# A nanobody against a PucR helix-turn-helix protein

Target, an Actinomycetes PucR C-terminal helix-turn-helix domain-containing protein: MSGIARSLARGPELLATLERYYAHDMHRRNTAAALNIHPRTLDYRLQRVRQLTDVDPGSARGVRILSAVVARASSGAWTT

Starting nanobody (VHH): EVQLVESGGGLVQAGGSLRLSCVASGITFRSPVMAWYRQPPGNERDWVATIIGDDTVYADSVKGRFTVSRDNAKNTLYLQMNSLEPEDTATYYCWDYRSVIWGQGTLVTVSS

In silico complex, binder last:
Amino acid sequence: MSGIARSLARGPELLATLERYYAHDMHRRNTAAALNIHPRTLDYRLQRVRQLTDVDPGSARGVRILSAVVARASSGAWTT
Amino acid sequence: EVQLVESGGGLVQAGGSLRLSCVASGITFRSPVMAWYRQPPGNERDWVATIIGDDTVYADSVKGRFTVSRDNAKNTLYLQMNSLEPEDTATYYCWDYRSVIWGQGTLVTVSS
Repeated sequence: MSGIARSLARGPELLATLERYYAHDMHRRNTAAALNIHPRTLDYRLQRVRQLTDVDPGSARGVRILSAVVARASSGAWTT
Repeated sequence: EVQLVESGGGLVQAGGSLRLSCVASGITFRSPVMAWYRQPPGNERDWVATIIGDDTVYADSVKGRFTVSRDNAKNTLYLQMNSLEPEDTATYYCWDYRSVIWGQGTLVTVSS
């Protein structure tokens, strides 16, 4: 199912944010630096993810669900 | 490094149509996620539409009037805007999944 993916497609900067967040082991400052944003902006975006998906990106369950969504989006698999 | 260059903006009467282009460089043949945003004068940048894989998603305010498409051979993203309204007046920005820098955008002015 792609309900979460559809929600994040309405905030595509959030997909990029989640990709960096998990790539940097959920480290706040490292993630913000990789995105070239202030750490408070990262906090805001992660809260937006929670609001849009009803999934906490910092939780173990959130990591499993959201990392899979991000991996599918960034792979380009469904375009070829 | 990704570079995005928007074009095709201009002055158009309400009810008119306009097609915007965004040429992307530094991206492989198939960017997985691309989007259009817009910034009305004096306001924050708003999401307009996303293309992800073969799927498209639109903001409610533009659904049915705007169509996103892309030509992967040319690394070009398009936004076809029909039935334009004065509320669509904004600078339109192209966005790519890896973009951390915004281009200058292309201005669309819709007169009544």

The site is largely helical. The binder's CDR2 and framework cover target Ala9, Arg10, Pro12 and Glu13, its CDR3 reaches target Leu15, Ala16, Glu19 and Leu35, and its CDR1 meets target Ser74. Numbering is sequential along each chain and follows no antibody scheme.

All structures and shifts in binding are computed, with no measurement to confirm them. Each step modifies the template, meaning the best design so far, and changes carry forward only when favored.

## CDR1, CDR2 and the Leu35 edge of the target

Arg30Leu/Gly53Leu/Tyr58Trp is disfavored by the calculation. In CDR2, Leu53 gains contact with target Trp78, but Trp58 lacks the backbone hydrogen bond that Tyr58 makes to target Arg10. In CDR1, Leu30 gives up a faint contact with target Thr79 and Thr80. The lost bond may matter, though the effects cannot be separated here.

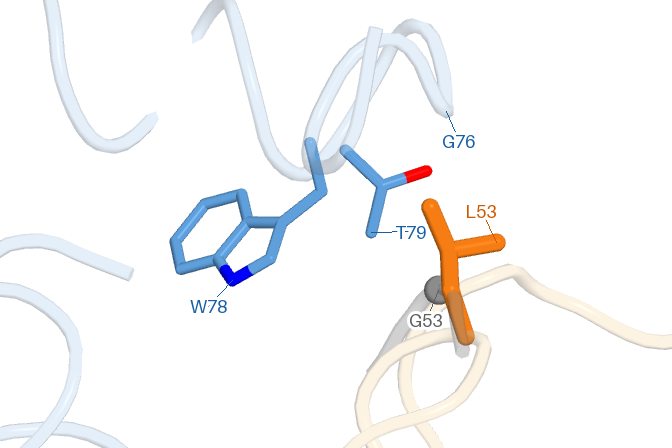
Gly53Leu, with the old residue in gray, the new in orange, and target Gly76, Trp78 and Thr79 in blue. Only one of the repeated predictions is pictured each time, with dashes for its possible hydrogen bonds; the text goes by what most predictions agree on, which may be fewer bonds.

With Val100Trp in CDR3, predicted affinity falls. Valine rests against target Leu35, and tryptophan also reaches Ala16 and Arg20. Other contacts rearrange: binder Pro32 moves from target Ser74 to Gly76, and binder Tyr97 leaves target Glu19. The large ring may fit only at a cost to the surrounding interface.

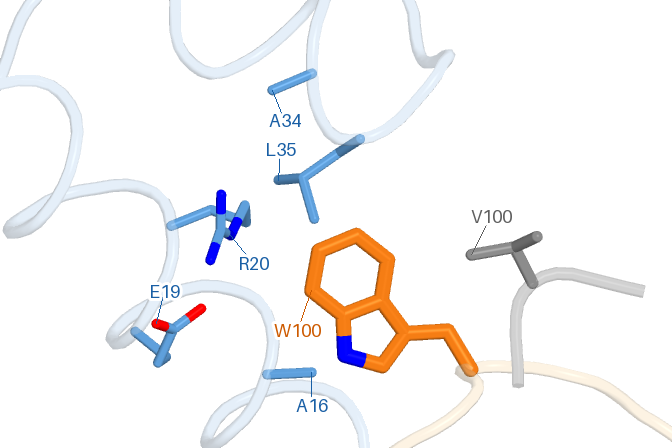
Val100Trp near target Ala16, Arg20 and Leu35, with the old binder overlaid on the new pose.

## CDR2 around target Ala9 and Trp78

The calculation disfavors Thr50Ser. Both side chains hydrogen-bond to the backbone of target Ala9, but serine lacks threonine's methyl group and loses the packing against that residue, as does binder Val57. The hydroxyl alone seems insufficient.

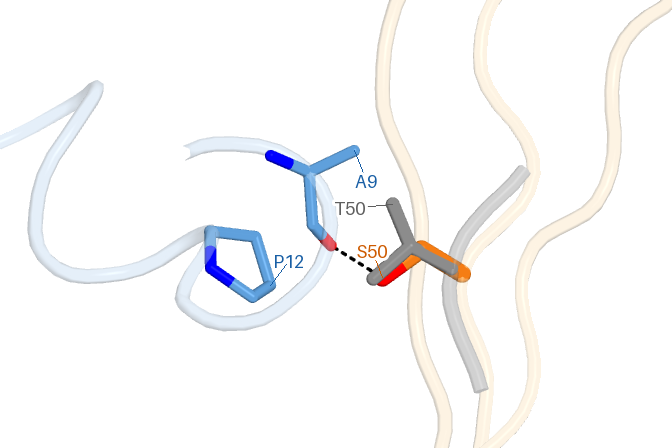
Thr50Ser beside target Ala9 and Pro12.

Predicted affinity falls sharply with Thr50Met/Ile52Asn. Methionine removes the hydroxyl that bonds to target Ala9, and asparagine puts a polar amide where isoleucine lies against target Ala73. Either could be costly, but the complex cannot be modelled reliably, so the new contacts are unknown.

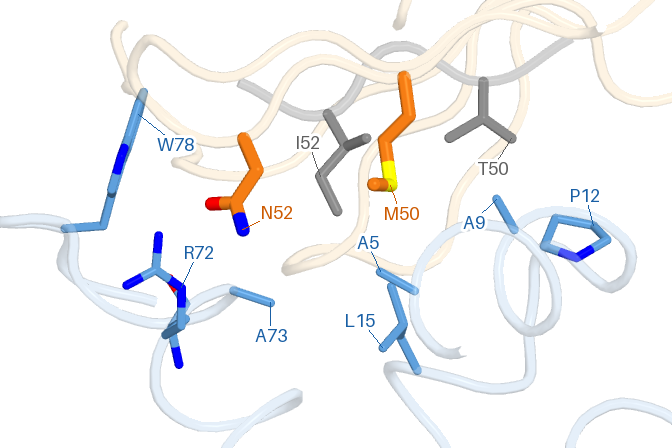
Thr50Met/Ile52Asn with target Ala9, Pro12 and Ala73.

Gly53Val is disfavored. Glycine has no lasting target contact, while valine leans on target Trp78, and binder Asp55 gains a salt bridge to target Arg6. These gains do not explain the result. Since the Leu53 design also fares worse, the loop may need glycine's backbone freedom.

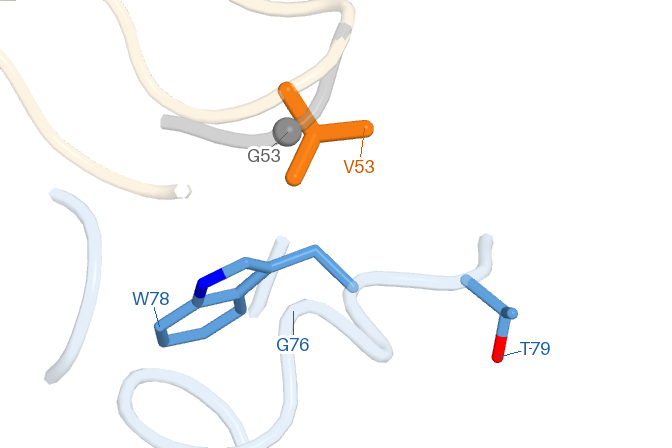
Gly53Val near target Gly76, Trp78 and Thr79.

## The loops around target Ala16 and Ala73

Val33Thr/Tyr97Asp brings a large fall in predicted affinity. Tyr97 in CDR3 covers target Leu15, Ala16 and Glu19, whereas aspartate only grazes the area. Position 33 in CDR1 makes marginal contact before and after. A plausible cause is the negative charge placed beside nonpolar side chains and a glutamate.

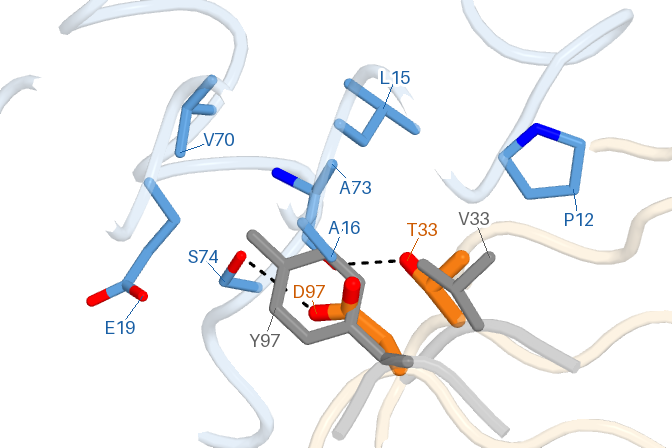
Val33Thr/Tyr97Asp with target Leu15, Ala16, Glu19 and Ala73.

Val33Thr/Asp54Thr/Val57Tyr leaves predicted affinity about level, and the template stays. Thr33 hydrogen-bonds to the backbone of target Ala73. Tyr57 keeps valine's contact with target Ala9, adds Arg6 and bonds to Trp78, while Thr54 loses a faint contact with that tryptophan. The added interactions yield no net gain in this combination.

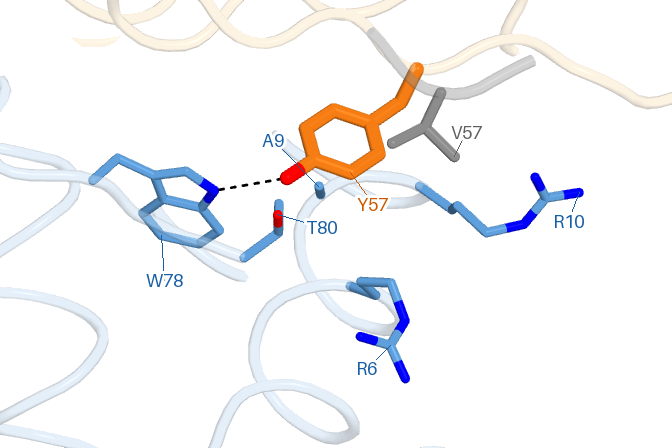
Val57Tyr among target Arg6, Ala9 and Trp78.

Pro32Trp/Asp54Phe/Trp95Phe is strongly disfavored by the calculation. Trp95 in CDR3 spans target Pro12, Glu13 and Ala16, and the smaller phenylalanine misses Ala16. Position 32 trades target Ser74 for Gly76, and Phe54 finds no stable partner. Binder Trp47 also loses target Pro12, suggesting a loosened hydrophobic center.

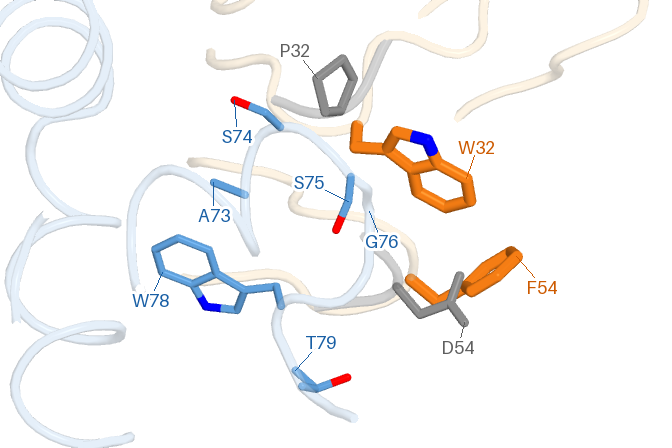
Pro32Trp/Asp54Phe near target Ser74, Gly76 and Trp78.

For Arg30Ala/Pro32Leu/Tyr58Lys, predicted affinity falls. Lys58 retains the backbone hydrogen bond to target Arg10, Ala30 makes no lasting contact, and the binder shifts, with Leu32 on target Gly76 instead of Ser74. As with tryptophan, a larger hydrophobic residue at 32 may fit poorly, though neither is tested alone.

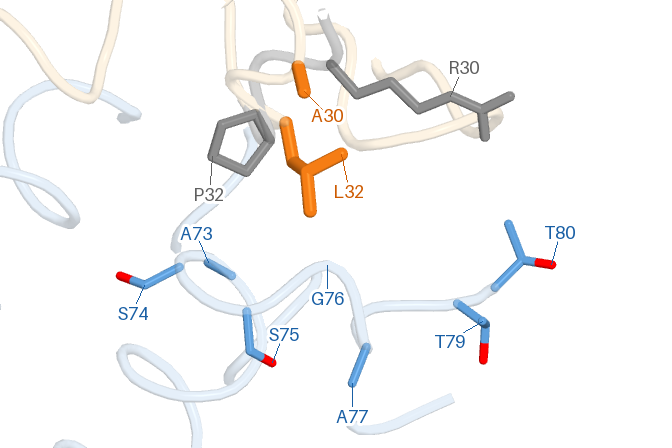
Arg30Ala/Pro32Leu with target Ser74, Gly76 and Thr79.

## CDR3 between target Pro12 and Leu35

With Val100Leu, predicted affinity rises, and this design becomes the template. Leucine keeps the contact with target Leu35 and extends to Arg20. Binder Tyr37 gains packing against target Glu13, although binder Tyr97 leaves target Glu19. Given the tryptophan result, this edge appears to suit a little more aliphatic reach but not a bulky ring.

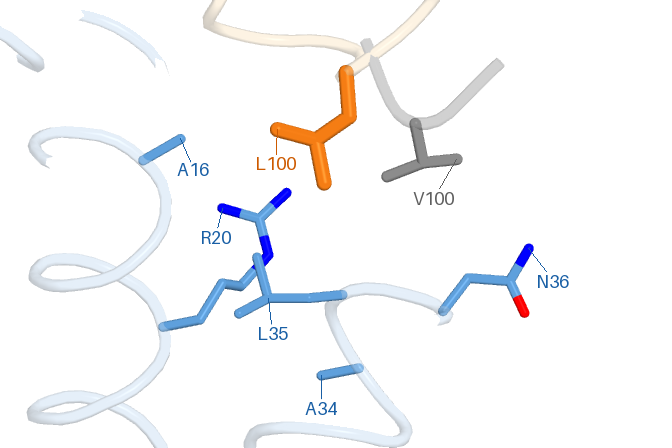
Val100Leu beside target Arg20 and Leu35.

The calculation disfavors Ile52Leu/Trp95Val/Tyr97Ile. Val95 loses tryptophan's hold on target Pro12, Glu13 and Ala16. Tyr97, which in this template covers target Leu15 and Ala16 and bonds to Ser74, gives way to an isoleucine that meets only target Pro12. The binder shifts, moving position 52 from target Ala9 and Trp78 to Met1, Ala5 and Ala73. Shrinking both aromatics probably leaves the center underfilled.

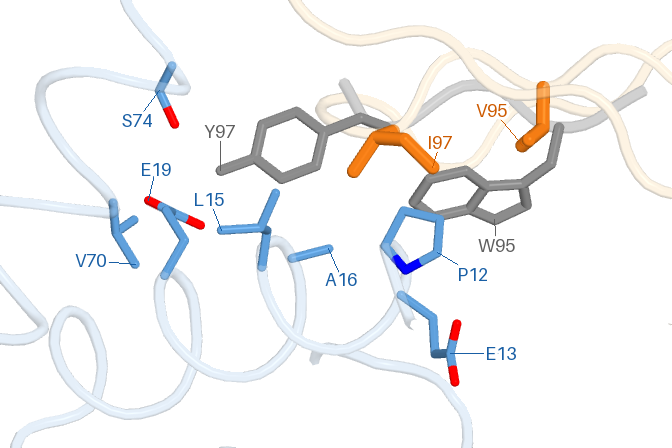
Trp95Val/Tyr97Ile facing target Pro12, Glu13, Leu15 and Ala16.

## CDR1 and its neighbors along the target's C-terminal stretch

Arg30Ile makes little difference to predicted affinity and is not kept. Neither side chain holds a contact with the target here, which fits a position outside the working interface.

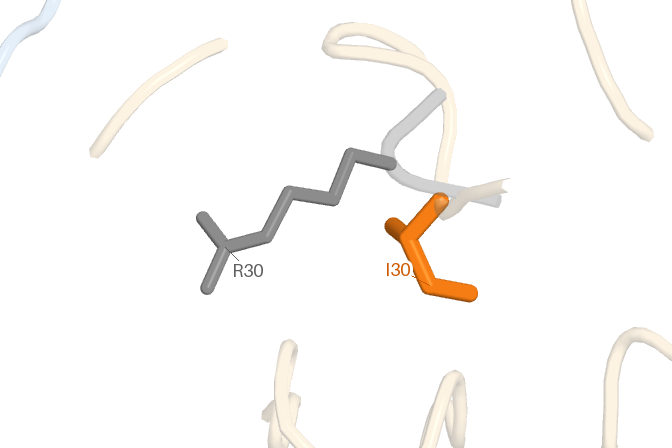
Arg30Ile, with no target residue near enough to show.

Predicted affinity holds about steady with Tyr97Leu, so the template is unchanged. Leucine still covers target Leu15 and Ala16 but loses tyrosine's contact and hydrogen bond with target Ser74. Nonpolar coverage seems to matter more here than the ring or its hydroxyl.

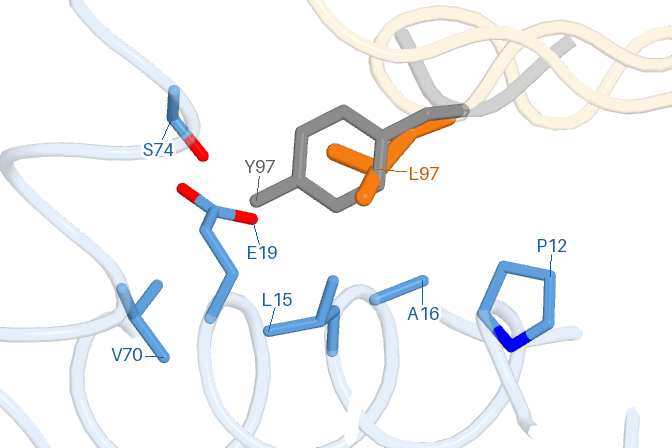
Tyr97Leu near target Leu15, Ala16 and Ser74.

Phe29Trp/Pro32Asn/Tyr97Leu is favored by the calculation and becomes the template. Where proline simply rests on target Ala73 and Ser74, Asn32 hydrogen-bonds to the Ala73 backbone. Leu97 covers target Leu15 and Ala16, and position 29 stays off the target. The pose adjusts, taking binder Ile52 off target Trp78 and onto Met1 and Ala73. Since Tyr97Leu alone is neutral, the new bond is a likely contributor, but an indirect effect of Trp29 remains possible.

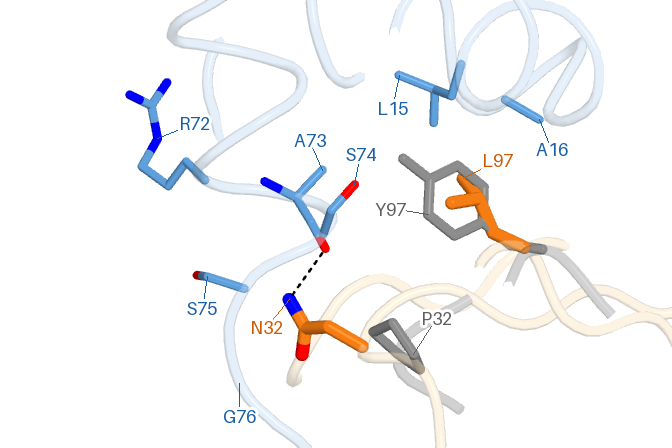
Pro32Asn/Tyr97Leu with target Leu15, Ala16 and Ala73.

After Asn32Ser/Asp55Leu/Leu97Phe, predicted affinity falls. Ser32 keeps the bond to target Ala73 but loses the packing there. Leu55 gives up aspartate's contact with target Met1 and only brushes Arg6. Phe97 adds target Glu19 and Ser74, so the losses at 32 and 55 may outweigh its broader coverage.

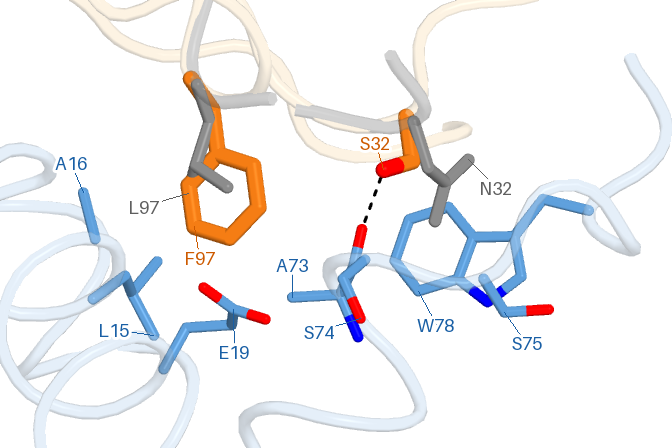
Asn32Ser/Leu97Phe with target Leu15, Glu19, Ala73 and Ser74.

The calculation strongly disfavors Asn32Pro/Ile52Gln. Proline cannot donate a hydrogen bond to target Ala73 and sits against Ser74 and Gly76 instead. Gln52 retains target Ala73 but loses Met1. The result is consistent with a preference for a donor at 32 and a hydrophobic residue at 52, without isolating either.

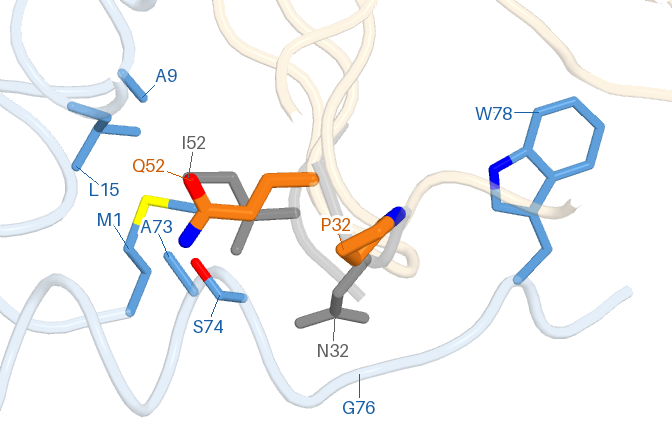
Asn32Pro/Ile52Gln near target Met1, Ala73, Ser74 and Gly76.

On the current template, Arg30Ile leaves predicted affinity essentially unchanged and is not adopted. Arginine only skims the target loop from Gly76 to Thr79, so isoleucine appears to give up little by losing touch with it.

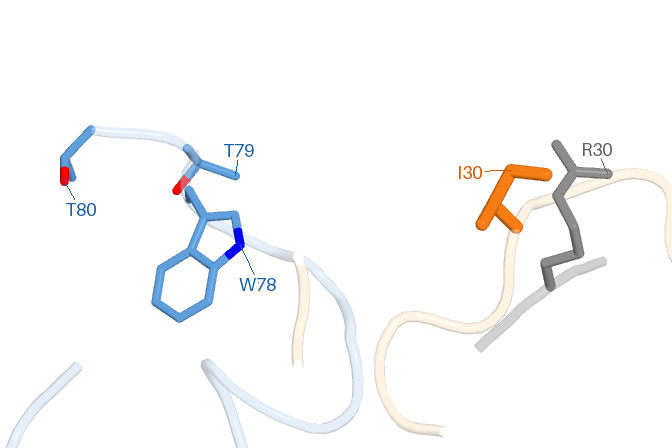
Arg30Ile near target Trp78, Thr79 and Thr80.

Predicted affinity rises with Arg30Ile/Val33Thr, and both changes enter the template. Ile30 stays peripheral. Valine merely rests against target Ala73, while the similarly shaped threonine bonds to its backbone through both main chain and hydroxyl. Binder Asn32 also gains bonds to the backbone of target Arg72 and Ser75. Because Arg30Ile alone is neutral, Val33Thr probably supplies the gain, by satisfying exposed backbone groups at the helix end. Its earlier appearances bring no gain, so the benefit may depend on Asn32 or be masked by accompanying changes.

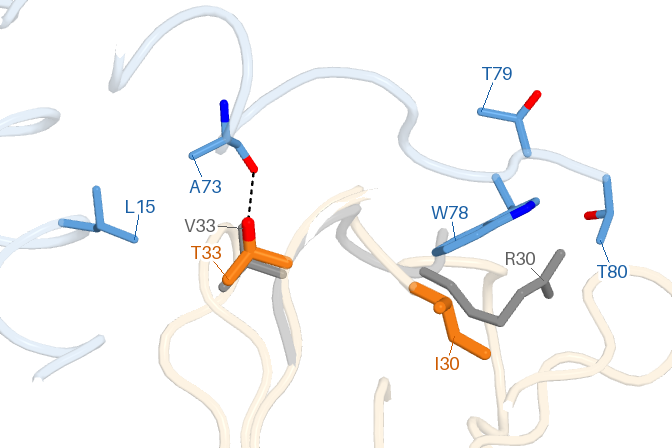
Arg30Ile/Val33Thr with target Leu15, Ala73 and Trp78.

## CDR2 at the target's N-terminal end

With Thr50Trp/Asp55Val, predicted affinity falls steeply. The changes remove the threonine that bonds to target Ala9 and the aspartate that meets target Met1. No dependable pose emerges, as in the Met50 design, which suggests that position 50 has little room, although both designs carry a second change.

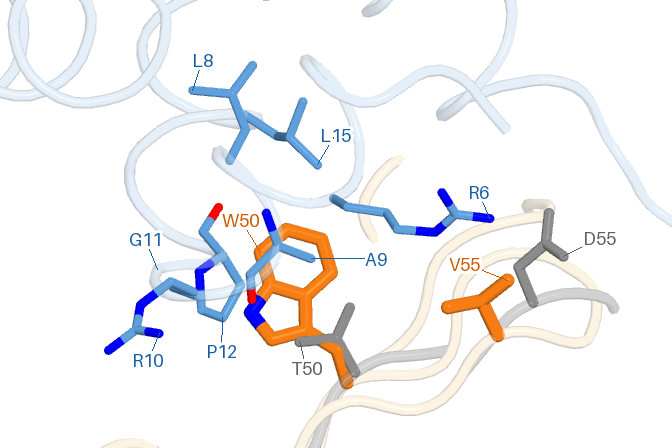
Thr50Trp/Asp55Val near target Arg6, Ala9 and Pro12.

## The whole interface

The best design carries Phe29Trp/Arg30Ile/Pro32Asn/Val33Thr/Tyr97Leu/Val100Leu. Its interface is modelled with confidence, and its predicted affinity is far above that of the starting nanobody.

Final sequence: EVQLVESGGGLVQAGGSLRLSCVASGITWISNTMAWYRQPPGNERDWVATIIGDDTVYADSVKGRFTVSRDNAKNTLYLQMNSLEPEDTATYYCWDLRSLIWGQGTLVTVSS

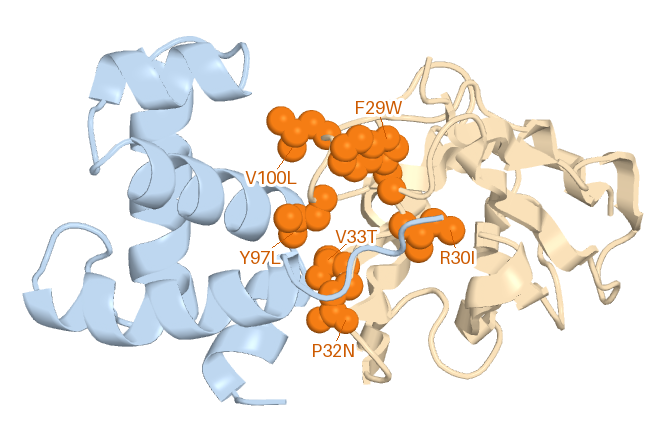
The final complex, with the target in pale blue, the binder in pale orange and the side chains changed from the start as orange spheres.

The predictions favor a binder with a hydrophobic center and well-placed polar groups around it. Binder Ala35, Tyr37, Trp47 and Trp95 enclose target Pro12, with Tyr37 bonding to target Glu13, while binder Asp60 and the Tyr58 backbone hold target Arg10. In CDR3, the preferred set is tryptophan at 95, leucine or tyrosine at 97 over target Leu15 and Ala16, and leucine at 100 against target Arg20 and Leu35. In CDR2, Thr50 offers target Ala9 both a hydroxyl and a methyl, and Ile52 covers target Met1 and Ala73. In CDR1, the compact polar residues Asn32 and Thr33 engage the target backbone at Arg72, Ala73 and Ser75.

The calculation argues against serine at binder position 50, valine in place of Gly53, and tryptophan at 100. With less certainty, because the changes come in groups, it also disfavors bulk at 32 or 50, a polar residue at 52, a smaller one at 95 and a negative charge at 97.